Biochemist: The site on bacterial phosphopantetheine adenylyltransferase is an exposed strand edge flanked by helices. How does a minibinder satisfy that backbone while also fitting the mixed hydrophobic and charged side chains around it?

The target sequence is: MIALYPGSFDPFTIGHEDIISRAAKTFDGLVVGISEDNAKDNFLNYEQRLNLAQVLFSSFSNIQISCFRGLTVDFAKELGAEIIVRGIRNVTDYESESQMAQLNKQLAPSVETIFLNSPDKYRSISSTLVRQIHLLDGDISSFVSPITKDFLLKLK

The starting binder is: GYDEFIVGGYKVQIEFESTDDENAPYKYSFAIMVKPADNEDDSEDAYDTIAFQINRLDEEIYKVVRKLLLVQYGNEAFADEVIKRLKALAAQ

Folding the sequences together gives this model.
Amino acid sequence: MIALYPGSFDPFTIGHEDIISRAAKTFDGLVVGISEDNAKDNFLNYEQRLNLAQVLFSSFSNIQISCFRGLTVDFAKELGAEIIVRGIRNVTDYESESQMAQLNKQLAPSVETIFLNSPDKYRSISSTLVRQIHLLDGDISSFVSPITKDFLLKLK
Amino acid sequence: GYDEFIVGGYKVQIEFESTDDENAPYKYSFAIMVKPADNEDDSEDAYDTIAFQINRLDEEIYKVVRKLLLVQYGNEAFADEVIKRLKALAAQ
Repeated sequence: MIALYPGSFDPFTIGHEDIISRAAKTFDGLVVGISEDNAKDNFLNYEQRLNLAQVLFSSFSNIQISCFRGLTVDFAKELGAEIIVRGIRNVTDYESESQMAQLNKQLAPSVETIFLNSPDKYRSISSTLVRQIHLLDGDISSFVSPITKDFLLKLK
Repeated sequence: GYDEFIVGGYKVQIEFESTDDENAPYKYSFAIMVKPADNEDDSEDAYDTIAFQINRLDEEIYKVVRKLLLVQYGNEAFADEVIKRLKALAAQ
């Protein structure tokens, strides 16, 4: 069974890495799908996010990193992925992610969605928070892996 | 359906619903919520959650659920009991 974990990952957080690790250990294959945001407002461009992901997850033999545009469900079908994995951090995330999963199901009934939450210690962590702290020259060590931190510091 | 139990030092809650409405975006919806049994905080934020909104519920899906539980909690007896309870709710 092949799963797709889609996201912007701008940047990857330790919450994302936890979900990716659990999914890679659960499924025969995992695709980490980096959405090509159309905005020049991205903190990292998709090549930077792709390169970072390849380093972060190089120890997993069953992880593929890929970029995509358009609907997540169309990409899942192209990959032959039967499962979309979504991360939830709290009740508000679950409600929002559930509404999106319902739309995806209407568009592609053959693709199922599962929701994983991060452990309690990671639930307050978001890429938006990391970006805000980093742009203010704050310490992001508690929110990202050392590889991600070093990658972001090199870009300054 | 709903089930609540303690196993392996954890309090577990399972919510399970299904529908025959052919217009519904999914046929099955379930959530497995887990916290340490000695944690007195019963708010939703106290639980780690795995949730499914799917049209298919078969042995392959049960193997996925079991594997997710085993990966997170490292206890086969725990995972087996949760799967047993989930299957019982699905059979109602």

Structural biologist: Its fourth strand pairs with target T113, F115 and N117, while its helix lies against target M1, R22, K25, T26 and F27. All structures and binding effects here are computed, not measured.

Biochemist: Taking that design as the baseline, what does S29Y do in the binder's third strand?

Structural biologist: Predicted affinity is essentially unchanged, so the baseline stays. Serine has no stable contact, and the larger tyrosine only grazes target Y94.

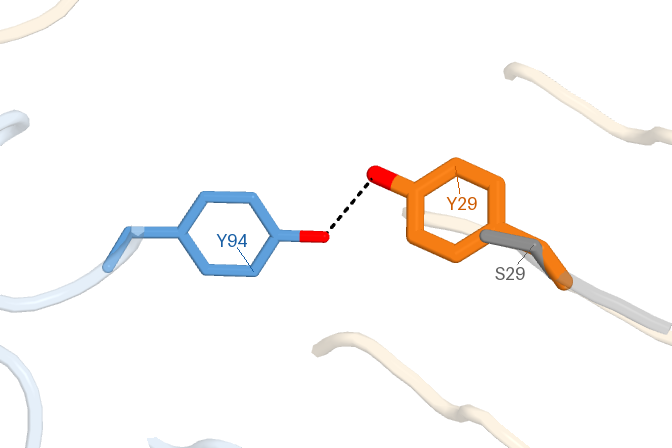
S29Y near target Y94, with the old side chain gray, the new one orange and target residues blue. These views use one predicted model apiece and draw its polar contacts as dashes; some don't hold up in repeat predictions, and the text doesn't count them.

Biochemist: And A51L, in the pairing strand?

Structural biologist: Predicted affinity rises, making this the new baseline. Leucine keeps alanine's backbone hydrogen bond and packing with target F115, and also reaches target Y94. Covering both aromatic rings with hydrocarbon probably explains the gain.

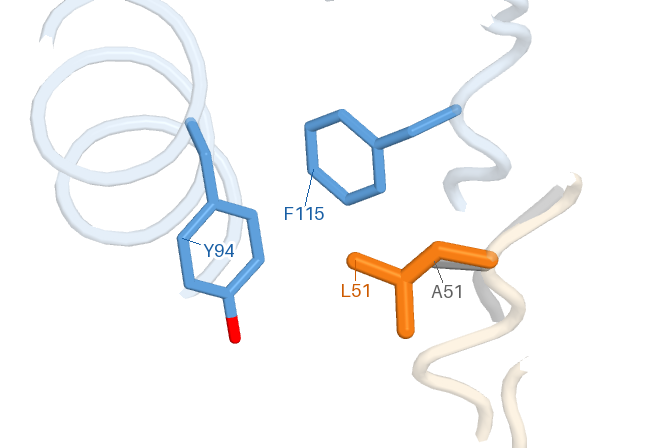
A51L with target Y94 and F115.

Biochemist: What about E60F/K67N, both in the helix?

Structural biologist: Predicted affinity falls sharply. Phenylalanine still touches target M1 and removes a negative charge near target E82, but the shorter asparagine nearly loses lysine's contact with target T26. Binder R56 also loses its backbone hydrogen bond to target E112. Either change could be responsible.

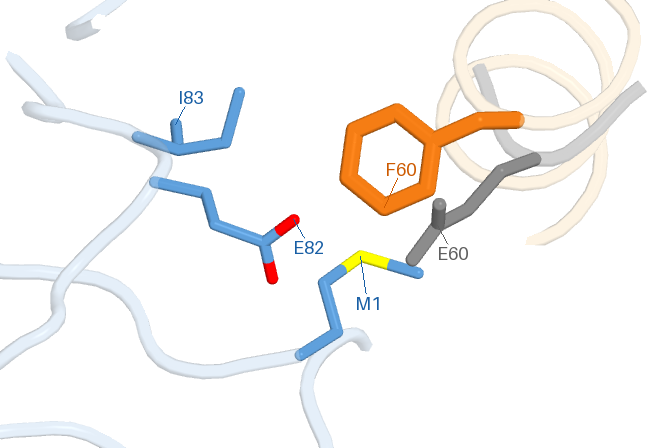
E60F with target M1, E82 and I83.

Biochemist: Back in the pairing strand, how does T49A/I50T fare?

Structural biologist: It is predicted to bind worse. Position 49 keeps its backbone pairing with target N117, but where I50 rests against target L116, threonine only skims L116 and F115. Lost hydrophobic contact is a plausible cause, though the trial doesn't separate the changes.

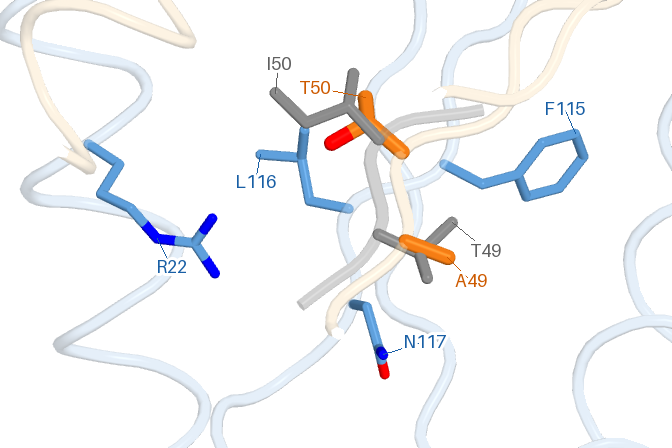
T49A/I50T with target R22, F115, L116 and N117.

Biochemist: What happens with D45Q/L51V/K67S?

Structural biologist: Predicted affinity is lower, and the contacts don't say why. Valine still meets target Y94 and F115, and serine still meets target T26. The backbones of binder Q45 and Y47 even gain hydrogen bonds, to target R123 and N117 respectively.

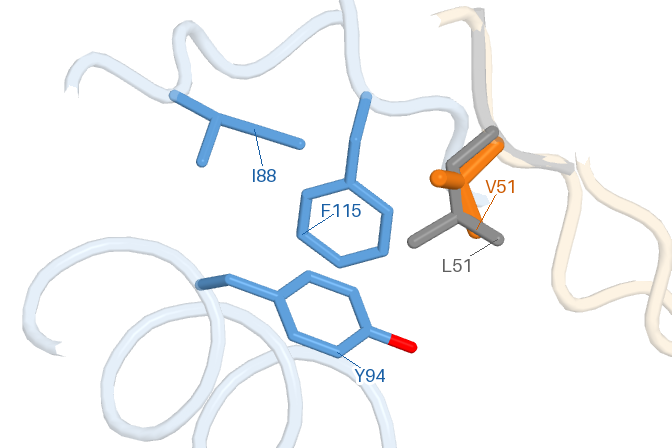
L51V with target I88, Y94 and F115.

Biochemist: And P25L/I54V, in a loop and the pairing strand?

Structural biologist: Predicted affinity falls. Leucine keeps proline's contact with target Q102 and adds Q106, and valine stays against target E112, but binder R56 loses its backbone hydrogen bond to E112. Giving up proline's rigidity or trimming position 54 might unsettle this end of the interface.

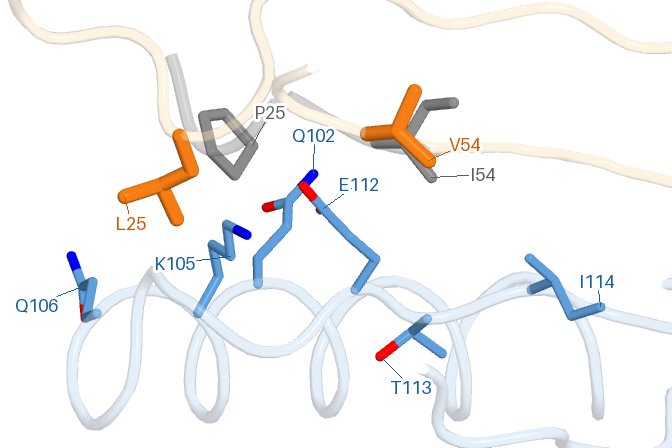
P25L/I54V with target Q102, K105, Q106 and E112 through I114.

Biochemist: What about the adjacent changes L51V/F52W?

Structural biologist: That design is predicted to bind far worse. Tryptophan still touches target I114, and valine target Y94, but position 51 loses both packing and pairing with target F115. Binder T49 unpairs from target N117, and binder I50 leaves target L116. Valine kept the pairing earlier, so I suspect the bulky indole pries the strands apart.

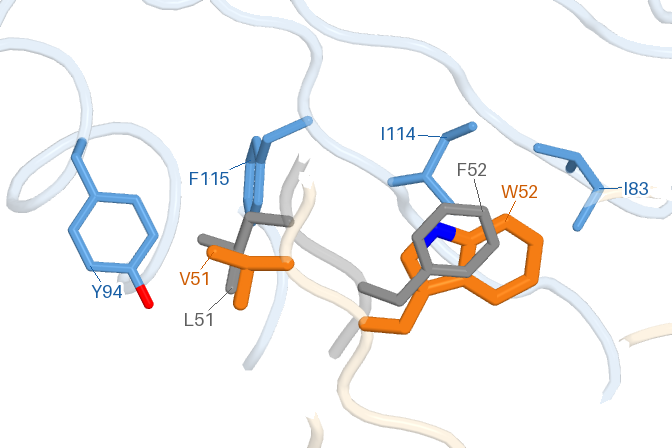
L51V/F52W with target I83, Y94, I114 and F115.

Biochemist: Binder E60 sits near target E82, a like charge. What does E60T do alone?

Structural biologist: Predicted affinity is lower. Threonine removes that charge but hardly reaches target M1, which glutamate lies against. The longer side chain's fit may matter more than the repulsion.

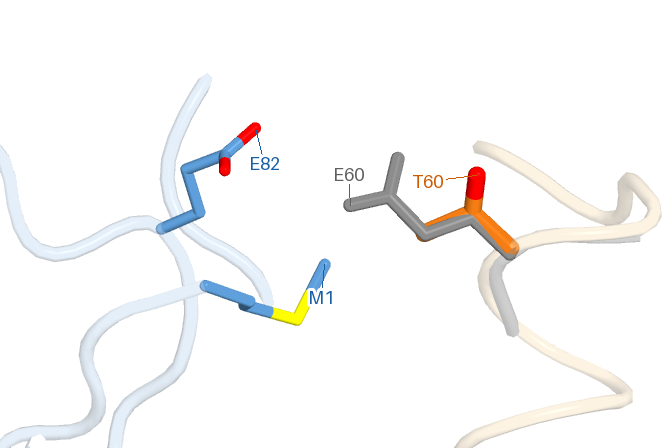
E60T with target M1 and E82.

Biochemist: How about D48L/F52Y/I54Y, all along the pairing strand?

Structural biologist: Predicted affinity falls steeply. Leucine settles against target N117, which aspartate only brushes. Y52 keeps target I114 and adds E112, while Y54 stays on E112. These contacts don't explain the loss, although leucine cannot form the salt bridge with target R123 that D48 makes in some of the models.

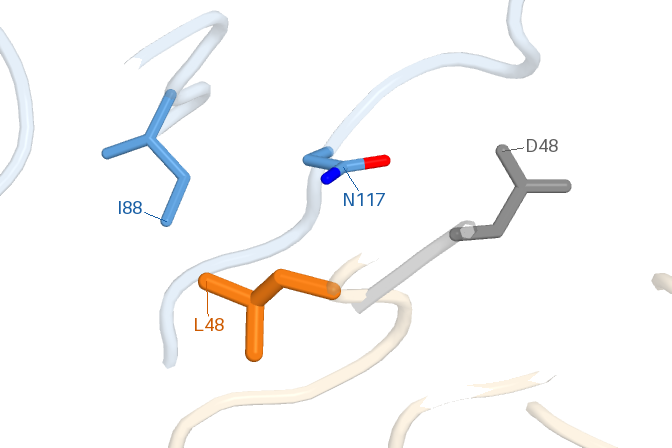
D48L with target I88 and N117, the old binder overlaid on the new pose.

Biochemist: And L51E/I54G?

Structural biologist: Predicted affinity holds about level, so the baseline stands. Glutamate preserves leucine's contacts and adds a hydrogen bond to target Y94, while glycine largely gives up target E112. Binder F52 shifts from target I114 to E112, which binder R56 also leans on. Binder Y47 gains a backbone hydrogen bond to target N117, and binder E60 leaves target M1. Gains and losses may cancel.

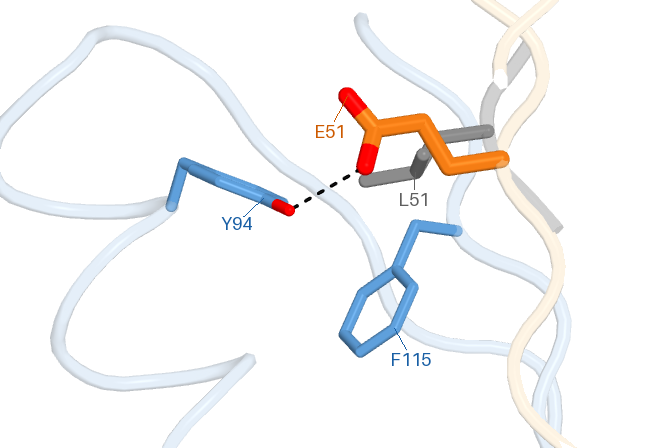
L51E with target Y94 and F115.

Biochemist: What comes of F52A/E60Q/V71G?

Structural biologist: Predicted affinity is much lower. Glutamine keeps the contact with target M1, but alanine scarcely reaches target I114, and glycine abandons target R22 and K25. Stripping packing from both strand and helix probably costs the most, and glycine also tends to destabilize helices.

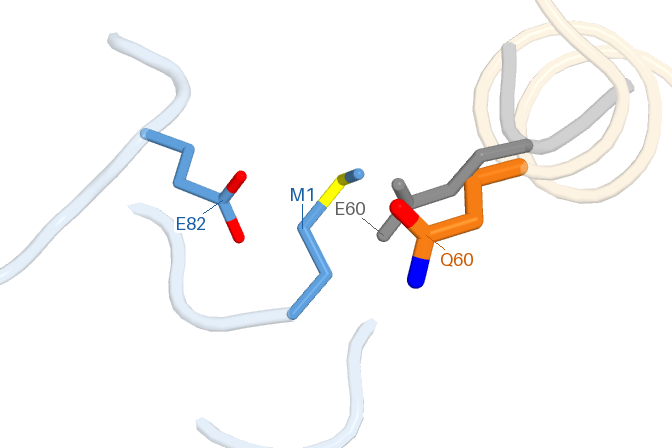
E60Q with target M1 and E82.

Biochemist: What does S29Y/T49V give?

Structural biologist: Predicted affinity rises, and both changes join the baseline. Tyrosine now rests against target Y94. Valine, threonine's nonpolar counterpart, keeps the pairing with target N117 and adds packing against N117 and V91. Binder E44, D45 and Y47 gain hydrogen bonds to target T92, N90 and N117, respectively. S29Y alone was neutral, which points to valine or to the combination.

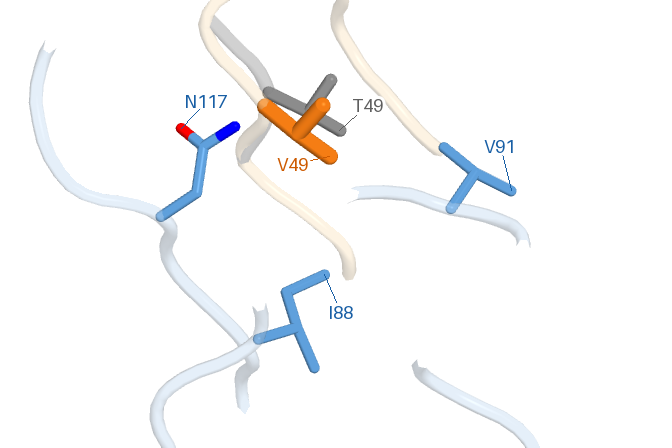
T49V with target I88, V91 and N117.

Biochemist: From there, what about M33R/L51A?

Structural biologist: It is predicted to bind worse. Methionine in the third strand touches target V91, whereas arginine finds no lasting partner. Alanine keeps target F115 but loses Y94. Binder Q53 picks up F115, yet binder V49 leaves V91, and the hydrogen bonds to target T92 and N90 disappear. The V91 and Y94 patch seems to need nonpolar cover.

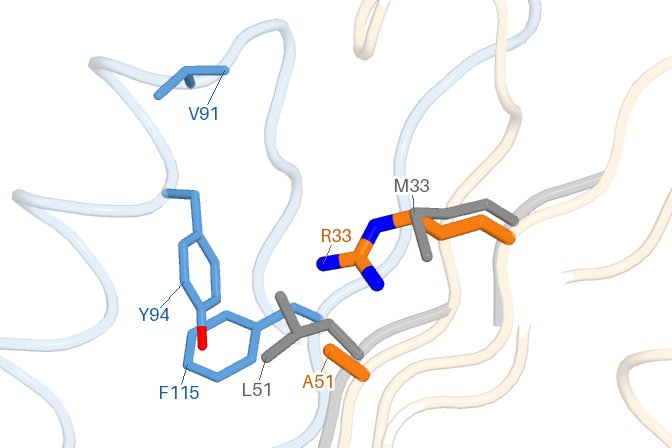
M33R/L51A with target V91, Y94 and F115.

Biochemist: And D48L/L51F/V64Q?

Structural biologist: Predicted affinity falls a long way, and the binder has no reliable placement, so I can't describe new contacts. In the baseline, D48 forms a salt bridge with target R123, L51 meets target Y94 and F115, and V64 meets target M1 and F27. Lost charge, added bulk or polarity on a hydrophobic face could each contribute.

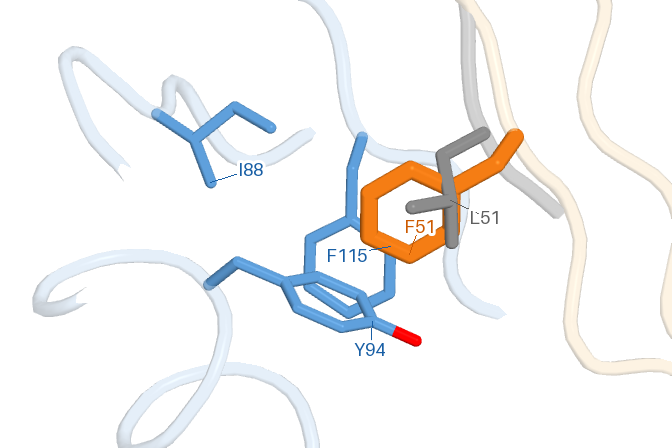
L51F with target I88, Y94 and F115.

Biochemist: What happens with A31I/V34I/L51A?

Structural biologist: Predicted affinity is higher, and all three carry into the baseline. I31 reaches target V91 and Y94, where alanine had no steady contact, while position 34 stays off the interface. A51 touches both target Y94 and F115 here and remains paired. Binder V49 leaves V91, but binder P25 gains target A101, and the backbones of binder E22 and N23 hydrogen-bond to target K105. I31 may take over the cover that L51 supplied, though no trial isolates it.

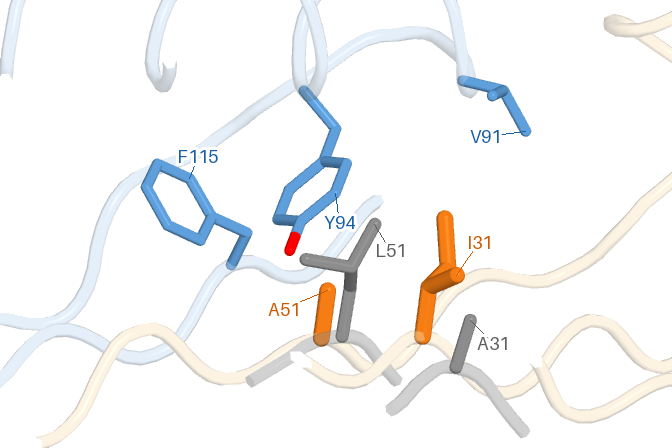
A31I/L51A with target V91, Y94 and F115.

Biochemist: How does Y26L/I54L/E60Q fare?

Structural biologist: Predicted affinity falls. Binder Y26 nestles against target A101, S110 and V111, hydrogen-bonding to T113 and the V111 backbone, and leucine keeps none of this. Binder residues 22 to 24 also lose their backbone hydrogen bonds to target K105, although binder Q53 gains a hydrogen bond to target Y94. L54 and Q60 still touch target E112 and M1, so the missing tyrosine is the likeliest cause.

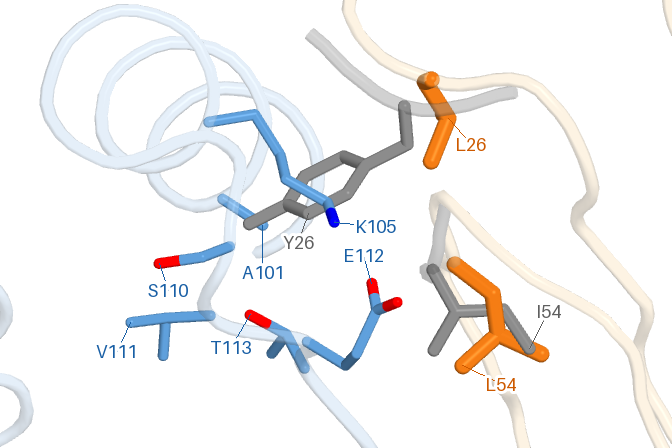
Y26L/I54L with target A101, K105 and S110 through T113.

Biochemist: Which design is best overall?

Structural biologist: The one carrying S29Y/A31I/V34I/T49V, with position 51 back at alanine. It is predicted to bind far better than the start, with a confidently modelled interface.

Its sequence is: GYDEFIVGGYKVQIEFESTDDENAPYKYYFIIMIKPADNEDDSEDAYDVIAFQINRLDEEIYKVVRKLLLVQYGNEAFADEVIKRLKALAAQ

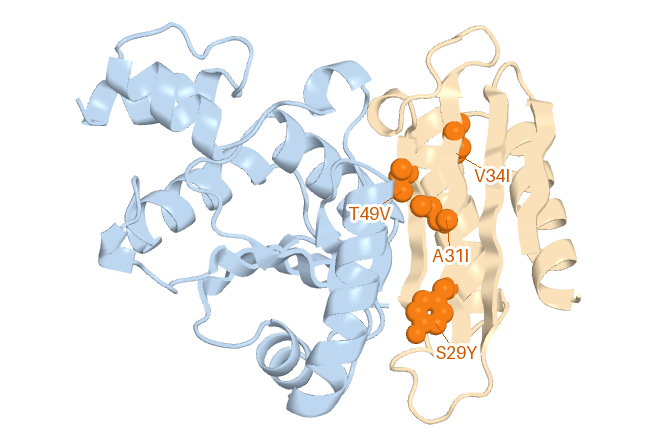
The final complex, with the target pale blue, the binder pale orange and side chains that differ from the start as orange spheres.

Biochemist: So what does this target want from a binder?

Structural biologist: The predictions favor intact backbone pairing from binder positions 49, 51 and 53 to target N117, F115 and T113, with binder I50 and F52 against target L116 and I114. They favor nonpolar cover for target V91, Y94 and F115, shared among binder I31, M33 and position 51. Leucine helps at 51 when 31 is alanine, while alanine serves alongside I31. Valine suits 49, near target I88.

Around that core, they favor binder P25 and Y26 anchoring the loop, and D48 and R56 opposite target R123 and E82. The helix keeps a long side chain at 60 for target M1, with V64, K67, L68 and V71 covering target F27, T26, K25 and R22.

The models argue against threonine at 60. More tentatively, since these changes came in groups, they disfavor replacing Y26, D48 or F52, putting polar residues at 33, 50 or 64, and shortening K67 or V71.